# Reshaping a nanobody paratope against a bacterial SHIRT domain

The target is a SHIRT domain-containing protein from Bacillota, and the binder is a nanobody; residues are numbered sequentially along each chain.

Target: DGKNEHVVGTWVFTKDEEYKVTHEFKSGTAGKELPKEVKALLPADQTGKKDGEKVTPTQPEKTEVPVKGGKWVFKNYDKKDATIDKADEHFVGTWVFEEDKTPEPEKEYKVTHDFKSGTAGKELPKEVKALL

Starting nanobody: QVQLQESGGGLVQAGGSLRLSCAVSGSSVSDLFLDWYRQAPGKQRELVASLNTEGYTLYADSVKGRFTITRDNAKNTVYLQMNSLKPEDTAVYYCHALEMNYDGSLPIKRYWGQGTQVTVSS

Predicted structure:
Amino acid sequence: DGKNEHVVGTWVFTKDEEYKVTHEFKSGTAGKELPKEVKALLPADQTGKKDGEKVTPTQPEKTEVPVKGGKWVFKNYDKKDATIDKADEHFVGTWVFEEDKTPEPEKEYKVTHDFKSGTAGKELPKEVKALL
Amino acid sequence: QVQLQESGGGLVQAGGSLRLSCAVSGSSVSDLFLDWYRQAPGKQRELVASLNTEGYTLYADSVKGRFTITRDNAKNTVYLQMNSLKPEDTAVYYCHALEMNYDGSLPIKRYWGQGTQVTVSS
Repeated sequence: DGKNEHVVGTWVFTKDEEYKVTHEFKSGTAGKELPKEVKALLPADQTGKKDGEKVTPTQPEKTEVPVKGGKWVFKNYDKKDATIDKADEHFVGTWVFEEDKTPEPEKEYKVTHDFKSGTAGKELPKEVKALL
Repeated sequence: QVQLQESGGGLVQAGGSLRLSCAVSGSSVSDLFLDWYRQAPGKQRELVASLNTEGYTLYADSVKGRFTITRDNAKNTVYLQMNSLKPEDTAVYYCHALEMNYDGSLPIKRYWGQGTQVTVSS
């Protein structure tokens, strides 16, 4: 019977699967949890990735975050790159806490004493405005 | 939607002082992760100072002890007070802000000002 085999032509037209790159942050400092300011720097998923595509993780917008007593510093992701192999790729970034050398924390509105300002506009040094 | 407008740049002699201002609209300065960056001719843009939403600060080593970042919530303005200025502080200074999003619906939005020139003569 002279029926054409359309099966091969029809079967090869399929939409490719799409994959994504996801990110996660963890603390590299024992006993210290990541603060909200570091967590908020987590990069968005990269979407629309194809099988066989080489991917790299998105770097955080900031690599240093000041907090009480020191700063958090981004070190690296668990791998530099990956190749999509029919699955999403996941990168885990490590942040570490670096303690200040000095014993005093730095804060914009640090109060120097129980000094009440009666002036309008809060024009005392930067440490006073929010603590009166 | 957030907009940043720098002002206060200019020419100043070495050892002098200058205060840069960055007026913010579209959000409160207390809700933003605020920075000053600078870029000298032929160099990469570098972070100068950061101020997180809780008021803690970070400074580049080259400016620590000389520069101070602050904000004024009533004026919705962030400042960079620059003291003991040196010729190597000559650069365009940029205000920068990150709009923090804690609910897991990334992405983070970032905003730049237009920059203000600071020139320190010897």

Every structure and outcome described here is computed, not measured, so real binding experiments could disagree.

1. The first mutant carries three swaps: E54Y in CDR2, plus L98T and Y102G in CDR3. In the starting design, Glu54 sits near the target's Glu37, a pairing of like charges. Leu98 rests against the target's Glu61 and Lys62, and Tyr102 covers its Lys36 and Ala40. The E54Y/L98T/Y102G variant's predicted affinity for the target decreases sharply, and the starting design remains the working design. The model finds no binding arrangement it trusts, so there are no new contacts to read. Threonine and glycine both offer less nonpolar surface than the residues they replace, which may contribute, but the three effects can't be separated.

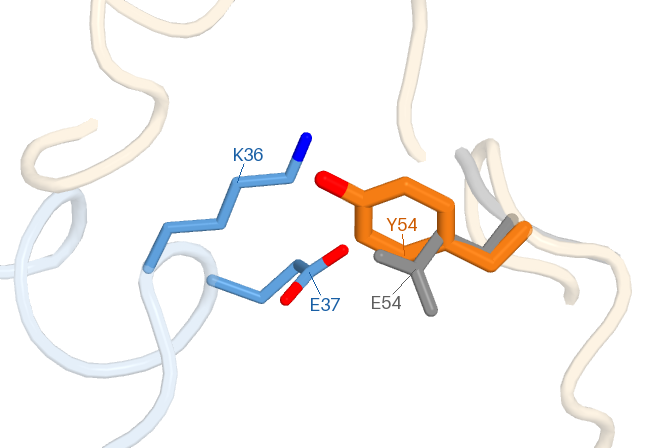
E54Y laid onto the starting design's pose, with the old side chain in gray, the new one in orange and the target's Lys36 and Glu37 in blue. Dashes in these pictures mark polar contacts in a single prediction; the text follows the consensus of the predictions, so the two can differ.

2. F33Q is a single swap in CDR1. Phe33 lies against the target's Lys62, Val65 and Pro66, where a loop runs into a strand. The interface with the target after F33Q is plausibly less stable, by a clear margin in the prediction, so the swap is dropped. No reliable placement emerges for Gln33. The likely reason is polarity: glutamine gives up an aromatic ring that suits a partly greasy surface.

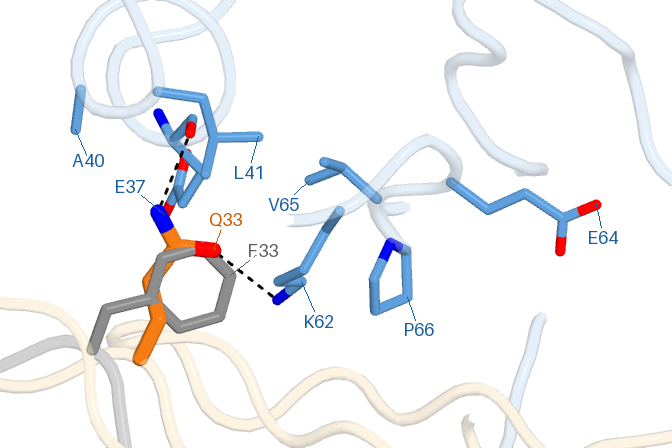
F33Q, with the target's Lys62, Val65 and Pro66 among the residues drawn.

3. This mutant combines N52F in CDR2 with G104R and L106Y in CDR3. The side chain of Asn52 hydrogen-bonds to the backbone of the target's Pro66, while Gly104 and Leu106 have no steady contact. When you put N52F, G104R and L106Y into the binder, predicted affinity for the target rises clearly, and all three are carried forward. Phe52 now covers the target's Glu37, Lys62, Val65 and Pro66. Arg104 reaches Leu42 and forms a backbone-to-backbone hydrogen bond with Asp45, while Tyr106 only grazes Ala44. The binder also shifts: Phe33 trades Val65 for Glu37 and Leu41. A broad aromatic at 52 probably helps by burying more surface, though the trio was never split.

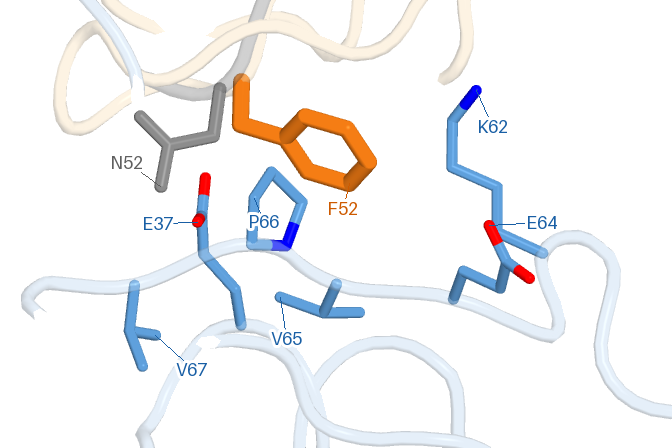
N52F, with the target's Glu37, Lys62, Val65 and Pro66 among the residues drawn.

4. P107E changes one CDR3 residue. In the working design, Pro107 makes only slight contact with the target's Ala44. The P107E variant's predicted affinity for the target decreases sharply, so proline stays. The model offers no dependable pose for Glu107. A negative charge beside a small nonpolar alanine, with Asp45 next in the chain, is a plausible problem, although the slight original contact doesn't explain so large a drop.

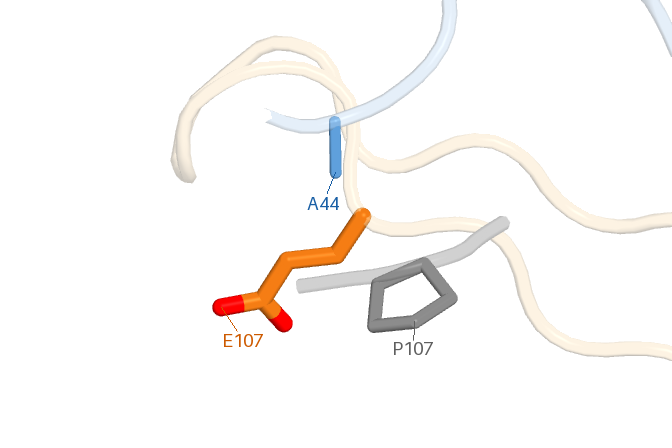
P107E laid onto the earlier design's pose, with the target's Ala44.

5. M100L is another single CDR3 swap. Met100 lies over the target's Glu37 and Ala40, on a helix. The interface with the target after M100L is plausibly more stable, a clear gain in the prediction, and Leu100 joins the working design. Leucine keeps Ala40 but gives up Glu37. Nearby, the backbone of Glu54 gains a hydrogen bond to Glu37, even as their like charges come close, and Arg104 loses its backbone bond with Asp45. These mixed changes don't clearly explain the gain; what is plain is that the side chain stays nonpolar and of middling size.

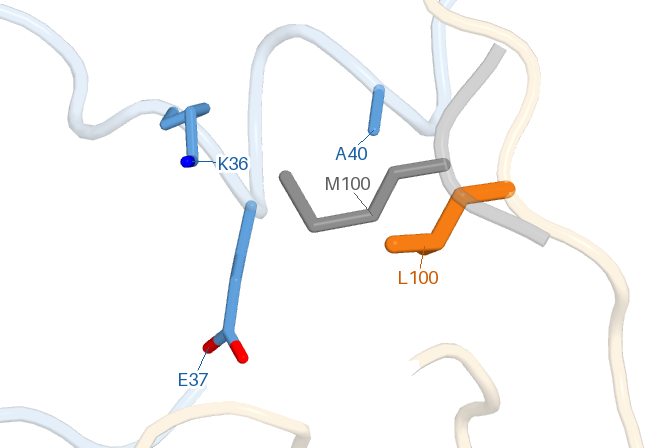
M100L, with the target's Lys36, Glu37 and Ala40.

6. R104A tests the CDR3 arginine by itself. Arg104 now covers the target's Leu42, hydrogen-bonds through its side chain to the backbone of Pro43, and forms a salt bridge with Asp45. When you put R104A into the binder, predicted affinity for the target falls steeply, and arginine is kept. Ala104 retains only a backbone-to-backbone hydrogen bond with Asp45, and the binder shifts. Alanine is short and uncharged, so losing the long, positive side chain is the likely cause.

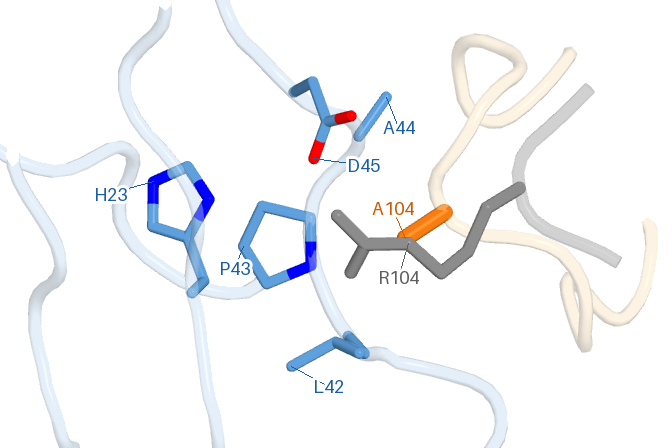
R104A, with the target's Leu42, Pro43 and Asp45 among the residues drawn.

7. Here L34M in CDR1 joins I108N and K109P in CDR3. Ile108 rests on the target's Leu41; Leu34 and Lys109 have no steady contact. The L34M/I108N/K109P variant's predicted affinity for the target increases clearly, so all three swaps enter the working design. The side chain of Asn108 hydrogen-bonds to the backbone of Ala40, while positions 34 and 109 still touch nothing steadily. As the binder shifts, Tyr102 gains a side-chain hydrogen bond to the backbone of Lys36 and contact with Lys39, and Arg104 regains its backbone bond with Asp45. Asparagine's polarity probably helps, since isoleucine's side chain can't hydrogen-bond, but the shares of the three swaps remain unknown.

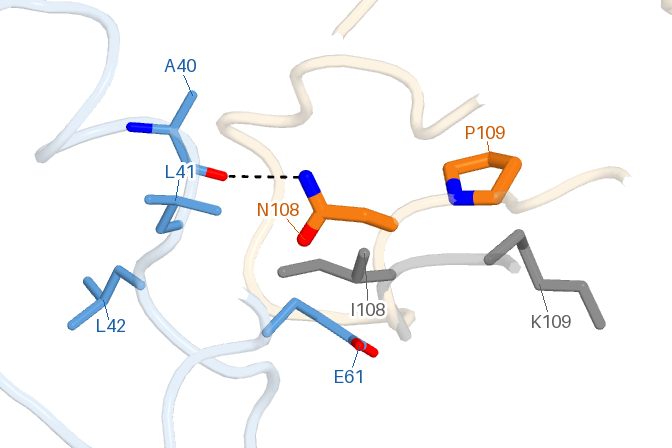
I108N and K109P, with the target's Ala40 and Leu41 among the residues drawn.

8. The next mutant has Y56Q and L58F in CDR2 and Y102W in CDR3. Tyr56 lies along the target's Pro66, Val67 and Lys68, and Leu58 covers Glu64 and Pro66. Tyr102 bonds to the backbone of Lys36 and touches Lys39 and Ala40. The interface with the target after Y56Q, L58F and Y102W is plausibly much less stable, so none is kept. The binder adopts a different pose in which Gln56 keeps only Pro66, and Phe58 and Trp102 lose steady contact. Phenylalanine and tryptophan are bulkier than what they replace, so fit may be the trouble, though no single swap can be blamed.

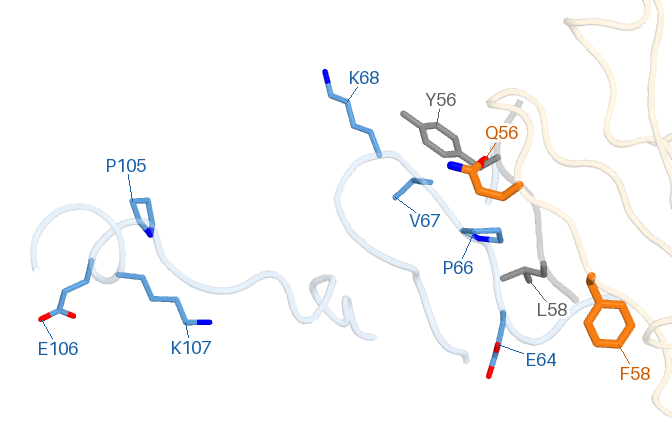
Y56Q and L58F, with the target's Glu64, Pro66, Val67 and Lys68 among the residues drawn.

9. L51I and G55V in CDR2 come with R104I in CDR3. Leu51 and Gly55 have no steady contact with the target; Arg104 covers Leu42 and shares a backbone hydrogen bond with Asp45. When you put L51I, G55V and R104I into the binder, predicted affinity for the target falls steeply, and the working design is unchanged. The pose is different, and none of the three new residues holds the target steadily. Isoleucine lacks arginine's charge and reach, a likely contributor given what R104A does alone.

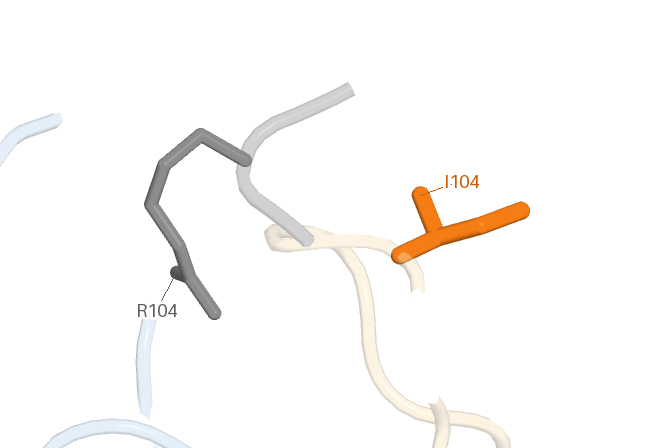
R104I, with the old binder laid onto the new pose and no target residue close enough to be drawn.

10. Three CDR2 swaps arrive together: E54M, G55S and L58Y. Glu54 has only a glancing contact with the target's Glu37, Gly55 has none that lasts, and Leu58 covers Glu64 and Pro66. The E54M/G55S/L58Y variant's predicted affinity for the target decreases sharply, so all three are discarded. No trustworthy pose results. Tyrosine is larger and more polar than leucine, which may disturb the fit at 58, but the cause can't be pinned to one swap.

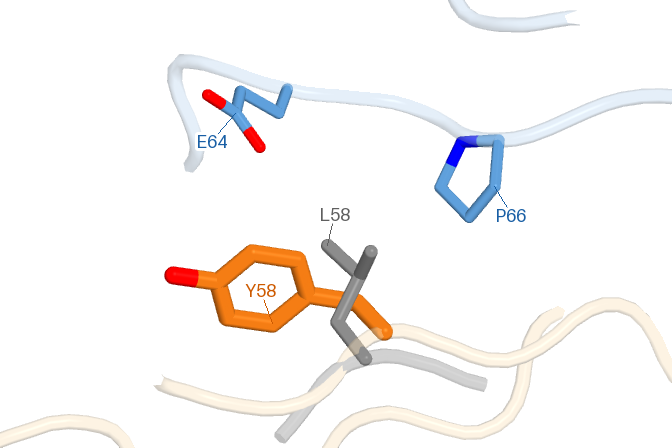
L58Y, with the target's Glu64 and Pro66.

11. F52S in CDR2 is paired with N101P and Y106N in CDR3. Phe52 spans the target's Glu37, Lys62, Val65 and Pro66, while Asn101 and Tyr106 brush Ala40 and Ala44. The interface with the target after F52S, N101P and Y106N is plausibly much less stable, and the working design stands. Ser52 keeps only Glu37, Pro101 touches nothing steadily, and Asn106 makes faint contacts from Leu42 to Asp45. The binder shifts, and Leu100 loses Ala40. Serine's small, polar side chain can't replace the surface phenylalanine covered, a probable part of the loss.

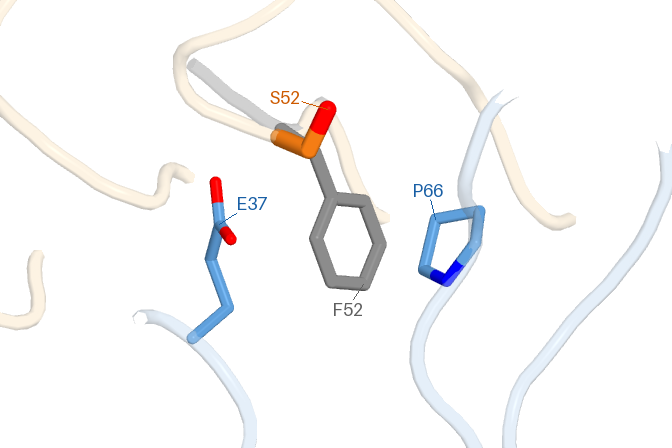
F52S, with the old binder laid onto the new pose and the target's Glu37 and Pro66.

12. S30G in CDR1 is combined with N101G and S105Y in CDR3. All three original residues sit at the margins, lightly touching the target's Leu132, Ala40 and Ala44 respectively. When you put S30G, N101G and S105Y into the binder, predicted affinity for the target falls steeply, and nothing is carried forward. All three light contacts vanish. In the shifted pose, Phe52 and the backbone of Thr53 both lose Glu37, and Leu98 loses Glu61. The swapped residues' own contacts are too slight to explain the size of this drop.

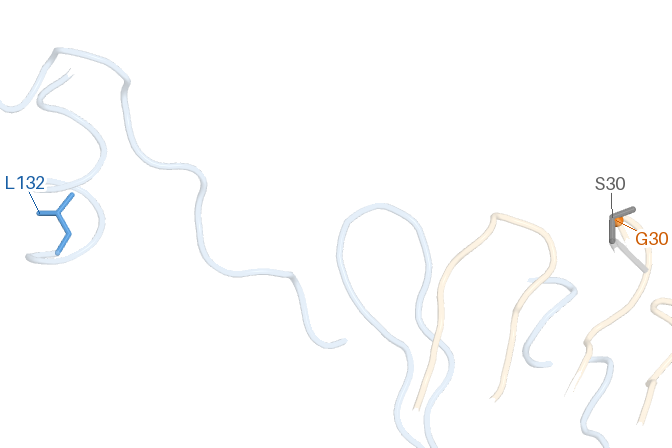
S30G, with the target's Leu132.

13. This mutant has F52D and G55R in CDR2 and R104G in CDR3. Phe52 and Arg104 hold the broad contacts already described, while Gly55 has no steady one. The F52D/G55R/R104G variant's predicted affinity for the target decreases sharply, so the working design is retained. Asp52 ends up near the target's Glu37, Arg55 finds no steady partner, and Gly104 loses both Leu42 and Asp45. Placing a negative charge near Glu37 is likely unfavorable, and the loss of arginine may add to it.

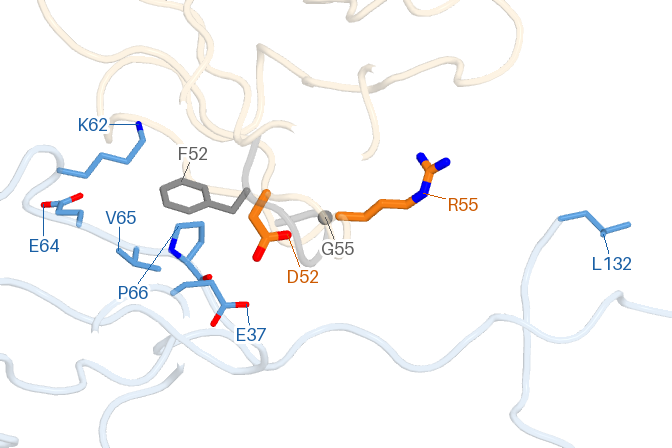
F52D and G55R, with the target's Glu37, Lys62, Val65 and Pro66 among the residues drawn.

14. T53D stands alone in CDR2. Thr53 hydrogen-bonds to the target's Glu37 through both its backbone and its side chain. The interface with the target after T53D is plausibly much less stable, so threonine stays. Asp53 does form a salt bridge with Lys36, but it also sits near Glu37, and the whole pose is different. Repulsion between the two acids is a likely reason that the new salt bridge doesn't rescue the design.

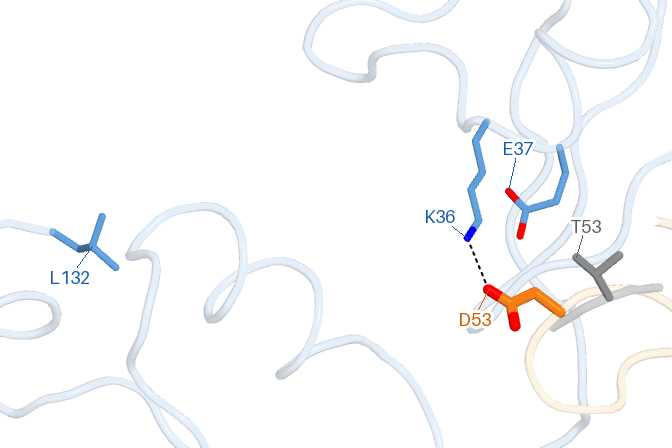
T53D, with the target's Lys36 and Glu37 among the residues drawn.

15. E54V in CDR2 accompanies Y102W and R104F in CDR3. Glu54 grazes the target's Glu37, Tyr102 holds Lys36, Lys39 and Ala40, and Arg104 holds Leu42 and Asp45. When you put E54V, Y102W and R104F into the binder, predicted affinity for the target falls steeply, and the trio is rejected. The model can't place this binder with confidence. Phenylalanine has size but no positive charge, a plausible weakness beside Asp45, though the swaps aren't separated.

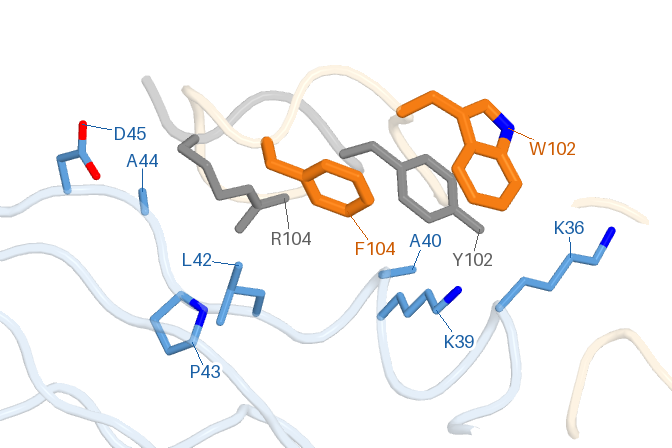
R104F and Y102W laid onto the earlier design's pose, with the target's Lys36, Ala40, Leu42 and Asp45 among the residues drawn.

16. L100Y revisits a CDR3 position by itself. Leu100 rests on the target's Ala40. The L100Y variant's predicted affinity for the target decreases sharply, and leucine is kept. Tyr100 makes only faint contact with Lys36 and Ala40, in a different pose. The larger, more polar side chain probably doesn't fit where leucine did.

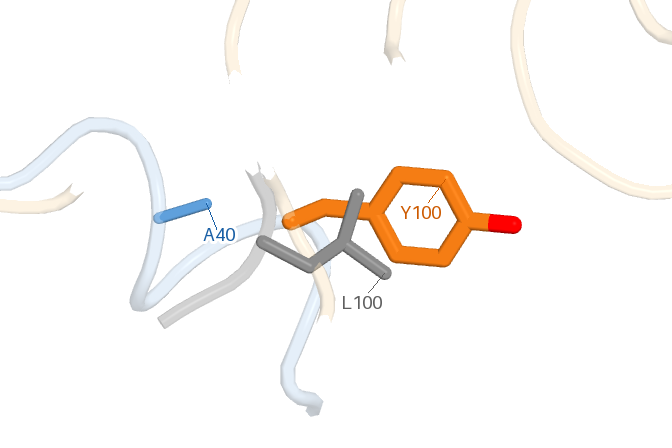
L100Y, with the old binder laid onto the new pose and the target's Ala40.

17. E54D and L58N in CDR2 join Y106R in CDR3. Glu54 and Tyr106 have slight contacts with the target's Glu37 and Ala44, while Leu58 covers Glu64 and Pro66. The interface with the target after E54D, L58N and Y106R is plausibly much less stable, so the working design holds. No convincing pose appears. Asparagine is polar where leucine offered nonpolar surface to Pro66, a possible cause, but the other two swaps can't be ruled out.

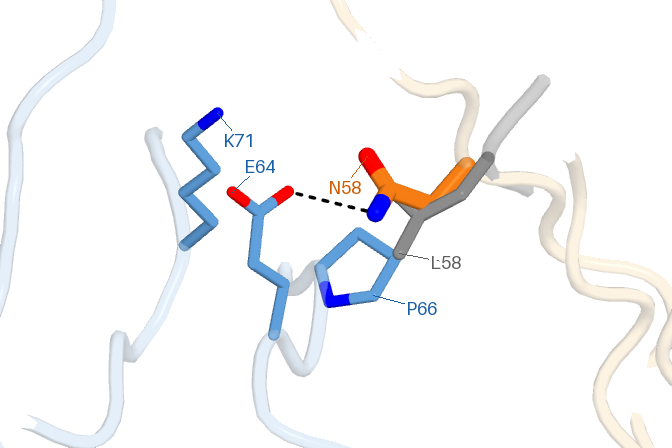
L58N, with the target's Glu64, Pro66 and Lys71.

18. L100A, Y106F and R110W all fall in CDR3. Leu100 rests on the target's Ala40, Tyr106 grazes Ala44, and Arg110 forms a salt bridge with Glu61. When you put L100A, Y106F and R110W into the binder, predicted affinity for the target falls steeply, and none is adopted. Again, the model has no pose it trusts. Tryptophan carries no charge to pair with Glu61, which probably matters, while alanine leaves less side chain at 100.

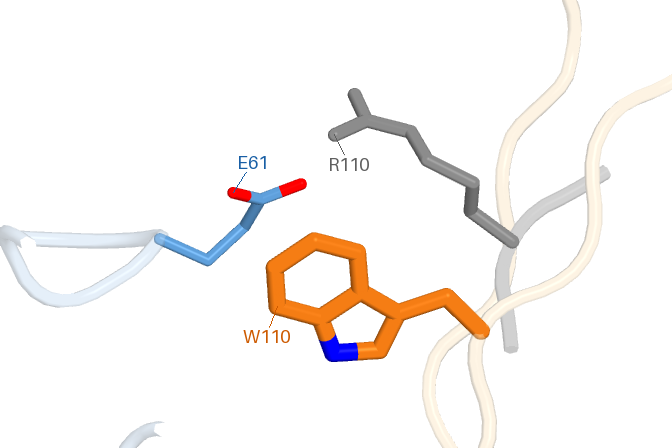
R110W, with the target's Glu61.

The overall best is therefore the working design set by L34M, I108N and K109P, which also carries N52F, M100L, G104R and L106Y. Its predicted affinity is far better than the starting design's, and its modelled interface is confident.

Best design: QVQLQESGGGLVQAGGSLRLSCAVSGSSVSDLFMDWYRQAPGKQRELVASLFTEGYTLYADSVKGRFTITRDNAKNTVYLQMNSLKPEDTAVYYCHALELNYDRSYPNPRYWGQGTQVTVSS

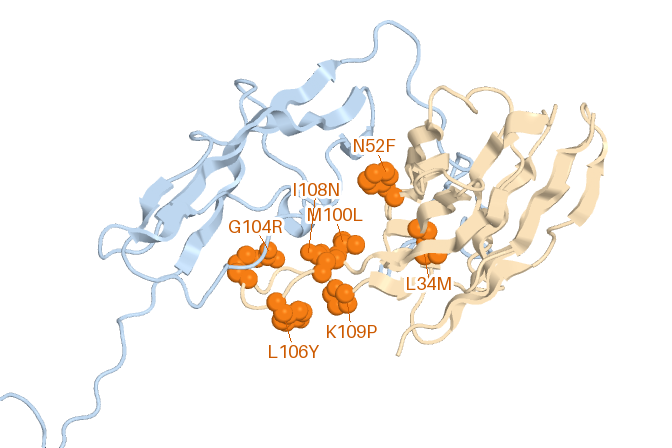
The whole complex, with the target in pale blue, the binder in pale orange and the side chains that differ from the start as orange spheres.

What does this target want from a binder? The predictions favor a nanobody that grips two neighboring stretches, Lys36 to Asp45 and Glu61 to Lys68, by matching greasy patches and charges separately.

Across the second stretch, they favor aromatics at 33 and 52. F33Q fails alone, and serine and aspartate at 52 fail in company. Leucine at 58 looks worth keeping, since phenylalanine, tyrosine and asparagine all appear in failed mutants, though never alone. Tyr56 also contributes contacts, but its one swap came in a group.

On the helix, position 100 favors a mid-sized nonpolar side chain: leucine beats methionine, and tyrosine fails alone. Thr53 suits Glu37, while aspartate there does not. Tyr102 and Asn108 add hydrogen bonds to the target's backbone, with less certain individual value.

For charge, keep arginine at 104, near Asp45; alanine fails alone, and isoleucine, glycine and phenylalanine fail in groups. Arg110 opposite Glu61 looks similarly useful, on thinner evidence. Asp35 pairs with Lys62 throughout but is never tested.

Avoid new acids near Glu37 or at position 107, and don't assume that residues with slight contacts are free to change. Several mutants altering such positions fare badly for reasons the contacts don't reveal.